Engineer: At the center of this site is a target lysine that reaches out of a helix toward the binder's aspartates. The target is the BRCT domain of DNA ligase from Acidithiobacillus ferrooxidans, and the design is a 71-residue minibinder.

The target sequence: QKGGRFQGMTLVLTGALDNMTREEAKTAIENAGGKVSGSVSAKTSYVVVGKDPGSKAEKAAKLGVKQLTEAQFLAMFSEKE

The starting binder: SMYEREYMRLLTIKMEETAAERKRNGLPVREHKLDDAVDGINEKFAPLLSEDAGNRIYRLVVKRVLRKANQ

Co-folded model of the target and the binder:
């Protein structure tokens, strides 16, 4: 259901996703109530890390922001409703 | 605001430069490469713009550049 899993959360994407485009991921996050940001901050809930990630993964580690693999990200949706 | 206009301008310049360079080198123009190229701009403007305004501008520019580069 829209507005559920990521309600009130901000996510950041880095790297290339294997199973979806970035736009598909952004739409999925938004449909689950979240927002997608272009930069990592201390208020970021998760960073989704694809292949060939840039410096955002390093910044997430520095700020203590939790990182999800693509598989972990997708698992949050595949636990069906 | 003037920060919004400057952010949009800098994102556009850098993403278009990056897209053009990748095309000249026979490389795909993918969003994550444009995103990497503008990390410094995003970090500079993060404290200067509301999260909503920054996200709206970023998403607008990246979509526009990708559409143009991959038409």

Analyst: Every structure and outcome here comes from computational prediction and evaluation of the interface, and none is measured. The binder meets the target with its second and third helices. Each step is compared with the parent sequence, meaning the best design so far.

Engineer: What does N42F do, in helix 2?

Analyst: It ranks lower. The binder's Asn42 rests against target Gly38 and hydrogen-bonds to its backbone. A phenylalanine side chain cannot make that bond, which may explain the loss, though the variant has no reliable modelled placement.

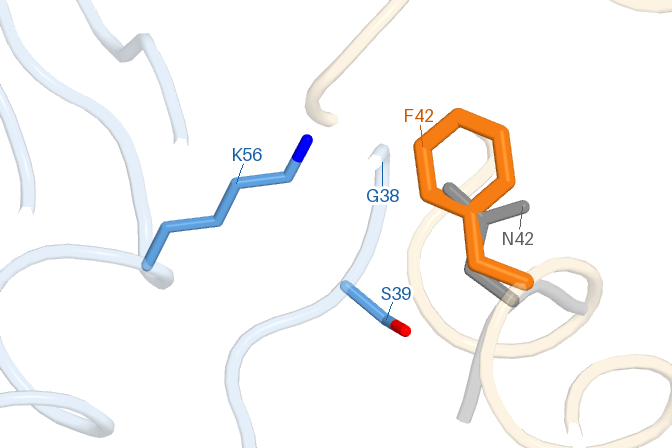
N42F beside target Gly38, Ser39 and Lys56, with the old side chain gray, the new one orange and target residues blue. Each close-up shows one of several predicted models, with close polar atoms joined by dashes; the description keeps to bonds found in a majority of the models.

Engineer: And R59T, in helix 3?

Analyst: That is expected to be a weaker binder. The binder's Arg59 forms salt bridges with target Glu23 and Glu30 while lying against the like-charged Lys26. Short, neutral threonine presumably gives up those bridges without compensation, but its own contacts are uncertain.

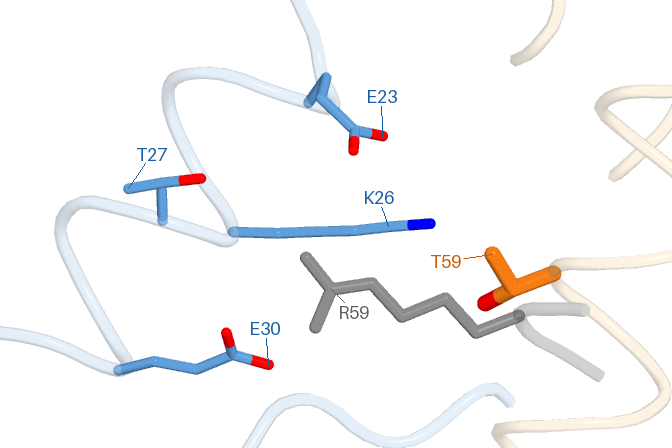
R59T with target Glu23, Lys26 and Glu30.

Engineer: How about K63T, one turn along?

Analyst: It ranks far lower. The binder's Lys63 pairs with target Glu23, and threonine has neither the charge nor the reach for that. Its branched side chain also suits helices less well. Both reasons are inferences, since the binder's position becomes unclear.

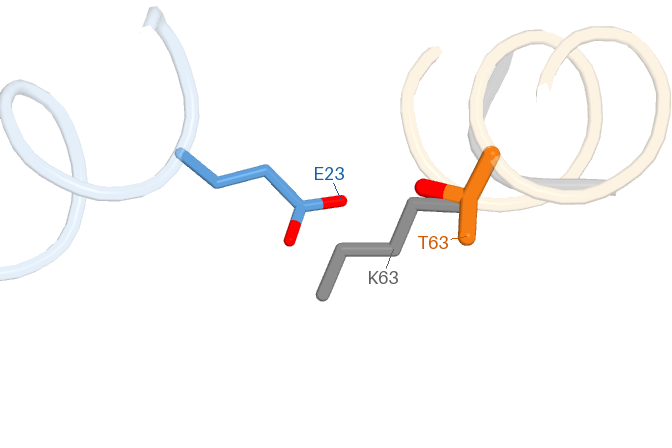
K63T with target Glu23.

Engineer: What happens with K33S+D36E+D39P, all in helix 2?

Analyst: Together they are predicted to destabilize the complex greatly. In the parent sequence, Lys33 pairs with target Asp52, Asp36 grazes target Asp52 and Gly54, and Asp39 hydrogen-bonds to target Ser55 and pairs with Lys56. No dependable arrangement emerges afterward. Lost charge pairs and a proline within the helix are plausible causes that this step cannot separate.

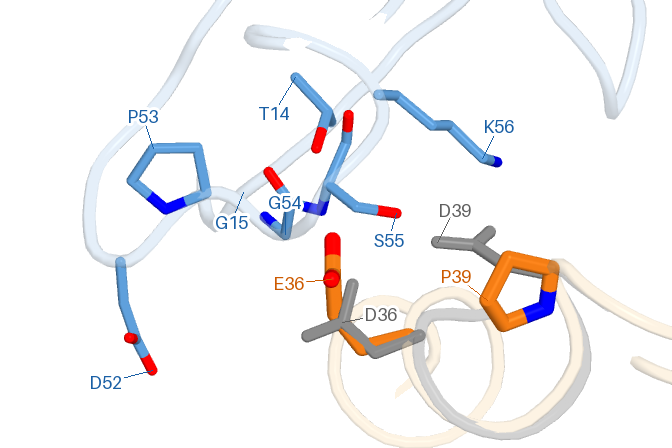
D39P and D36E laid onto the earlier design's pose, near target Asp52, Gly54, Ser55 and Lys56.

Engineer: What about H32Y, early in that helix?

Analyst: This ranks far below the parent sequence. The binder's His32 lies against Gly15 and Ala16 in a target loop. The longer tyrosine may not fit so near the target backbone, although the prediction is too uncertain to show a clash.

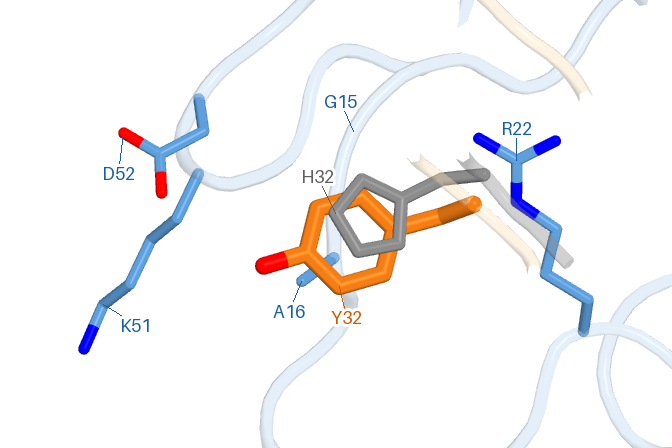
H32Y with target Gly15, Ala16, Arg22 and Asp52.

Engineer: And E31W+H32A+N55S, across both helices?

Analyst: A weaker binder is expected. The binder's Glu31 leans on target Arg22 and pairs with Lys26, while its Asn55 hydrogen-bonds to the backbone of target Val36. Tryptophan removes the charge, alanine offers the Gly15 loop less surface, and serine shortens the reach. Any of these could matter, and the new contacts are unresolved.

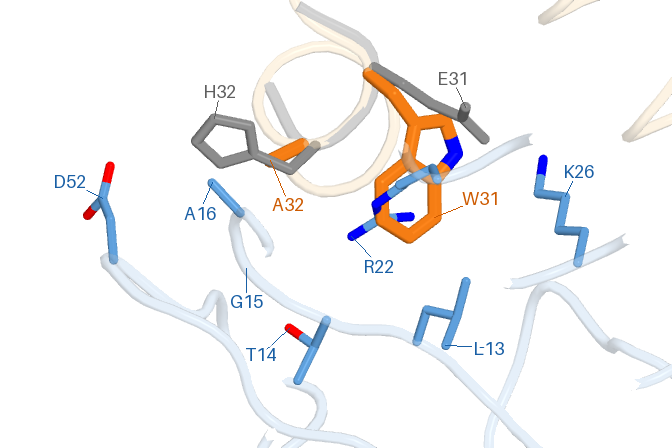
E31W and H32A laid onto the earlier design's pose, near target Gly15, Ala16, Arg22 and Lys26.

Engineer: How does R59K fare?

Analyst: It ranks far lower, with no settled placement on the target. Positive charge alone is evidently not enough. Arginine's broad tip may span target Glu23 and Glu30 in a way lysine cannot, while repulsion from target Lys26 would remain.

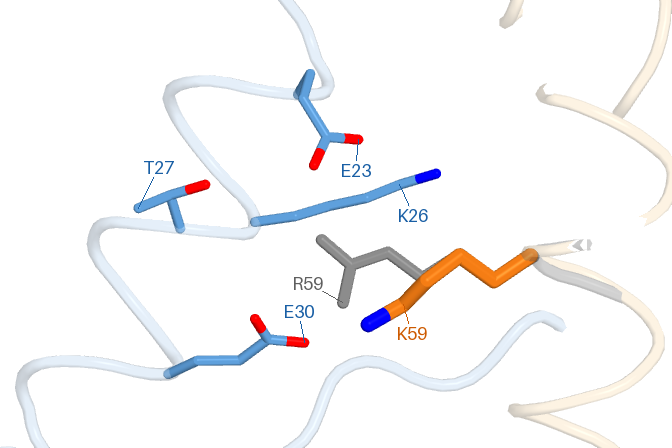
R59K laid onto the earlier design's pose, near target Glu23, Lys26 and Glu30.

Engineer: What about R30D, in the loop before helix 2?

Analyst: The ranking is essentially unchanged, and the edit is not kept. The binder's Arg30 only brushes target Ala16, and aspartate makes no lasting contact. The position seems too peripheral for this charge reversal to matter.

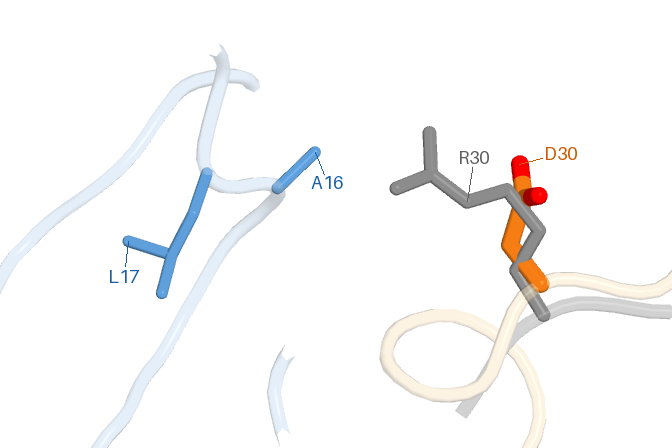
R30D with target Ala16 and Leu17.

Engineer: What does D36L+D39L+E43D give?

Analyst: A much weaker binder is predicted. Leucines put hydrocarbon opposite the polar target stretch from Asp52 to Lys56, where the binder's Asp39 has its hydrogen bond and salt bridge. Shortening the binder's Glu43 may also strain its pairing with target Lys59. Without a trustworthy model of the complex or separate edits, the blame stays shared.

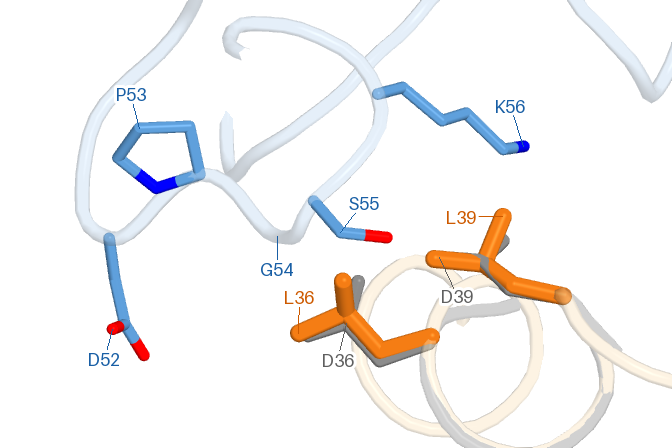
D39L and D36L laid onto the earlier design's pose, near target Asp52, Gly54, Ser55 and Lys56.

Engineer: And D35L+V62W+K63S?

Analyst: That also ranks far lower, and its docking is uncertain. The binder's Asp35 bridges target Arg22 and Lys56, which leucine cannot do. Tryptophan adds bulk where the binder's Val62 just reaches target Lys26, and serine removes the charge facing target Glu23. That last change echoes K63T, but it is not isolated here.

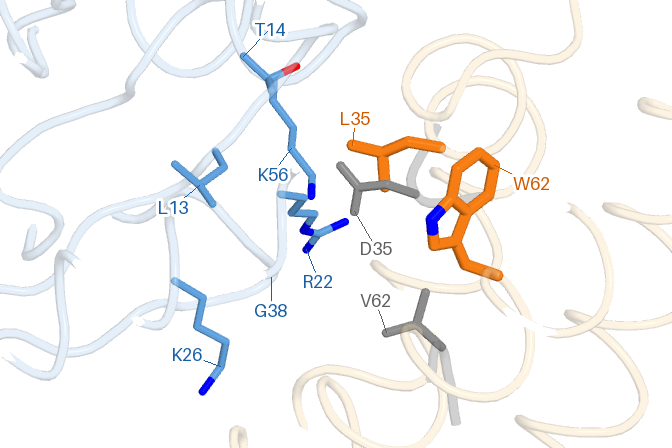
D35L and V62W with target Arg22, Lys26 and Lys56.

Engineer: How about N42Q+E43D+R59K?

Analyst: The combination is predicted to destabilize the complex, so the starting design remains the parent sequence. Each edit keeps its chemical class but alters its reach, toward target Gly38, Lys59, and Glu23 and Glu30 respectively. The new geometry is unclear. R59K is a suspect because it does poorly alone, which leaves the other two unjudged.

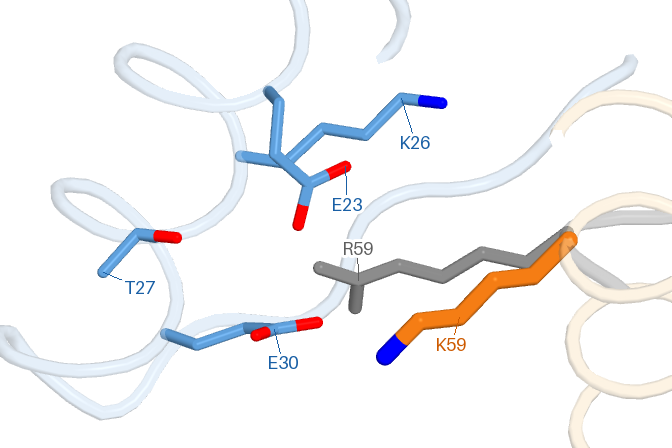
R59K laid onto the earlier design's pose, beside target Glu23, Lys26, Thr27 and Glu30.

Engineer: What does E51I do, early in helix 3?

Analyst: It ranks higher and enters the parent sequence. The binder's Glu51 hydrogen-bonds to target Thr10, whereas Ile51 settles against Lys35 on a target strand. Lysine has a long hydrocarbon stem, so nonpolar packing may account for the gain. Elsewhere, the binder's Asn55 shifts its hydrogen bond from the target's Val36 backbone to Glu30, and the binder's Glu43 loses its packing with target Lys59 but keeps the salt bridge.

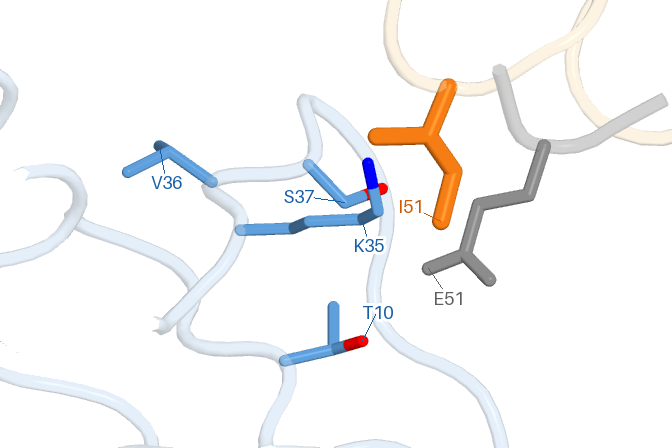
E51I with target Thr10, Lys35 and Ser37.

Engineer: From there, what about E43A+N55E+R59D?

Analyst: It is expected to be a far weaker binder, with no clear bound arrangement. Alanine drops the salt bridge to target Lys59. The binder's Asn55 and Arg59 both engage target Glu30, so making both acidic could turn attraction into repulsion. The step does not show what each edit does alone.

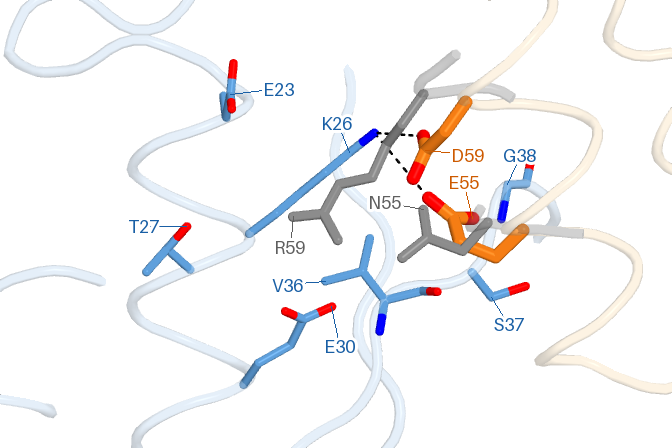
N55E and R59D with target Glu23, Lys26, Glu30 and Val36.

Engineer: And K33I+N42R+I51M?

Analyst: That ranks far lower. Isoleucine cannot keep the bridge from the binder's Lys33 to target Asp52. Arginine brings bulk and positive charge to the spot by target Gly38, near Lys56, and methionine is a floppier partner for target Lys35. These remain possibilities, since the variant cannot be placed reliably.

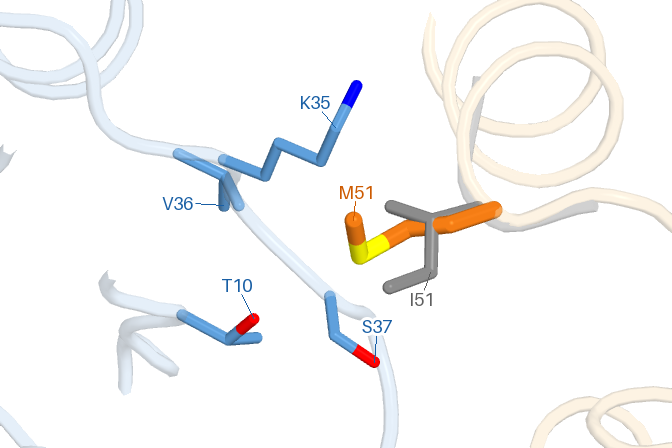
I51M laid onto the earlier design's pose, near target Thr10, Lys35 and Ser37.

Engineer: What does N42Q do by itself?

Analyst: It is predicted to stabilize the complex and is carried forward. The binder's Gln42 still lies against target Gly38, but trades asparagine's backbone hydrogen bond there for one to target Lys56. The extra methylene probably supplies the reach. The binder's Asp39 loses its salt bridge with that lysine, yet the balance is favorable. So an edit from a losing combination can help in another setting.

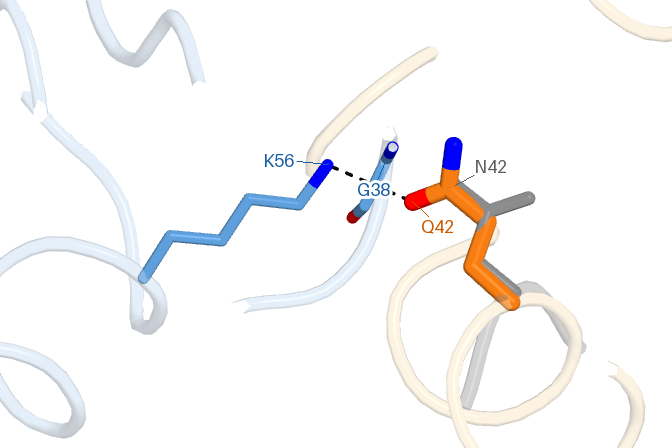
N42Q with target Gly38 and Lys56.

Engineer: How does H32D+D36N+R59D fare?

Analyst: It is expected to be a stronger binder, and all three edits join the parent sequence. The binder's Asp32 stays against target Gly15 and Ala16, giving up the packing and hydrogen bond that His32 has by now with target Asp52. Where the binder's Asp36 only skims target Thr14 and Gly54, Asn36 nestles against Gly54 and hydrogen-bonds to the backbone of target Asp52 and Gly54. An amide can donate hydrogen bonds, which a carboxylate cannot.

Engineer: What happens around position 59?

Analyst: The binder's Asp59 gives up the bridges to target Glu23 and Glu30 and pairs with Lys26, formerly a like-charged neighbor. Neither threonine nor lysine offers that exchange. Meanwhile the binder's Asp39 regains its bridge to target Lys56 and adds a bond to the Ser55 backbone, and the binder's Asn55 returns from target Glu30 to the Val36 backbone. No single edit earns the credit, particularly as R59D also appears in a losing set.

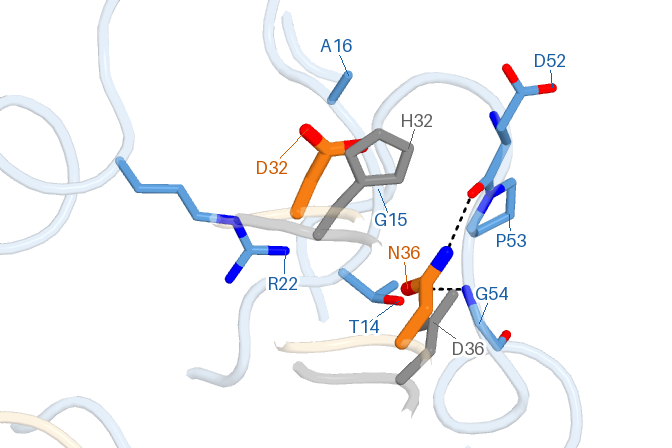
H32D and D36N with target Gly15, Ala16, Asp52 and Gly54.

Engineer: What about E31D+D39Y+E43Y, along helix 2?

Analyst: It ranks far lower, and the modelled placement becomes unreliable. The binder's Glu31, Asp39 and Glu43 pair with target Lys26, Lys56 and Lys59 respectively. Shortening the first and replacing the others with bulky neutral rings probably spoils that charge matching.

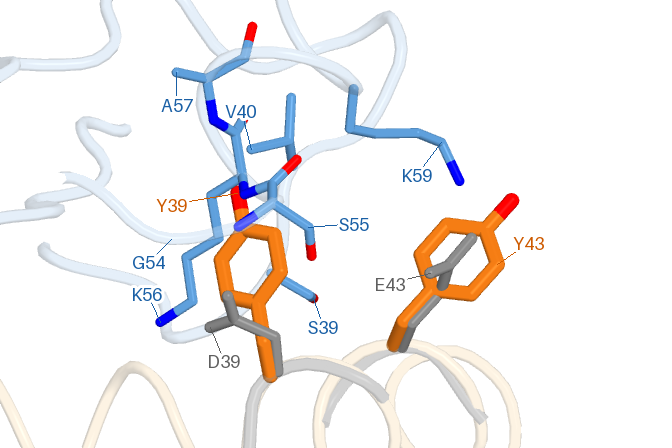
D39Y and E43Y laid onto the earlier design's pose, near target Ser55, Lys56 and Lys59.

Engineer: And D39Q alone?

Analyst: It is predicted to destabilize the complex severely. The binder's Gln39 still hydrogen-bonds to target Ser55, bonds to the backbone of Ser55 and Lys56, and lies against Gly54 and Lys56. But the salt bridge to Lys56 is gone, and the binder's Ile51 comes away from target Lys35. Aspartate's charge and compact shape may both matter, since the N42Q step loses the same bridge and still gains.

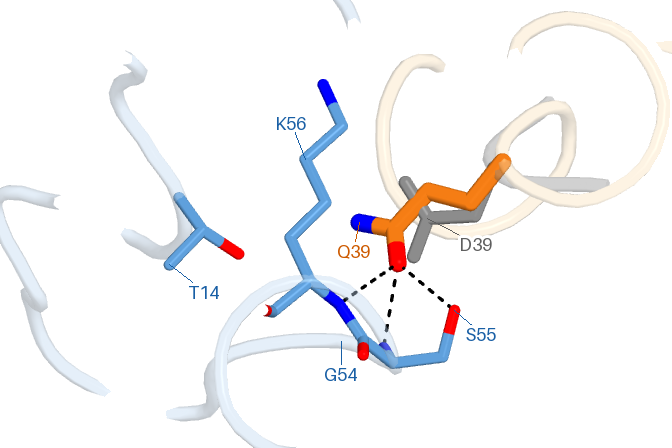
D39Q with target Gly54, Ser55 and Lys56.

Engineer: What does D52E do, in the binder's helix 3?

Analyst: It ranks about level and is not kept. The binder's Asp52 pairs with target Lys35, whereas Glu52 finds no consistent partner, and the binder's Ile51 also loses touch with that lysine. The contacts do not explain why this costs so little.

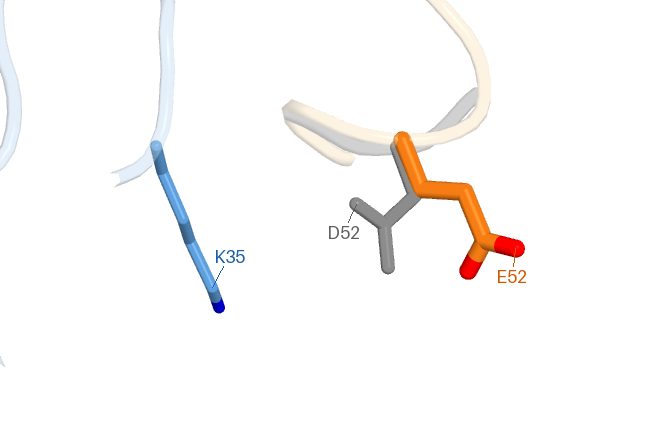
D52E with target Lys35.

Engineer: Which design is best overall?

Analyst: The one carrying H32D+D36N+N42Q+E51I+R59D. It ranks far higher than the start, and its interface is predicted with confidence.

Its sequence: SMYEREYMRLLTIKMEETAAERKRNGLPVREDKLDNAVDGIQEKFAPLLSIDAGNRIYDLVVKRVLRKANQ

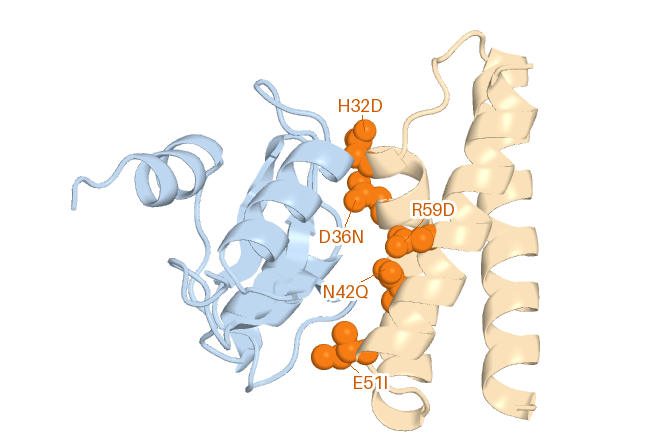
The whole final complex, with the target pale blue, the binder pale orange and side chains that differ from the start as orange spheres.

Engineer: So what does this target want from a binder?

Analyst: The predictions favor an acidic face on helix 2, with the binder's Glu31, Asp35, Asp39 and Glu43 meeting target Arg22, Lys26, Lys56 and Lys59. Asp39 has the clearest support, since even glutamine is predicted to cost a great deal. Around that face they favor Lys33 opposite target Asp52, a modestly sized residue at 32 against target Gly15 and Ala16, an amide at 36 for the target's loop backbone, and glutamine at 42 reaching target Lys56.

On helix 3, they favor nonpolar Ile51 against target Lys35 and Ser37, Asn55 at the target's Val36 backbone, and Asp59 opposite target Lys26. The choices at 32, 36 and 59 are supported only as a group. The binder's Lys63 is worth keeping given K63T, although it is not among the final contacts, while positions 30 and 52 tolerate the edits tried.

The predictions disfavor tyrosine at 32, phenylalanine at 42, threonine or lysine at 59, and combinations that strip charge from the acidic face of helix 2.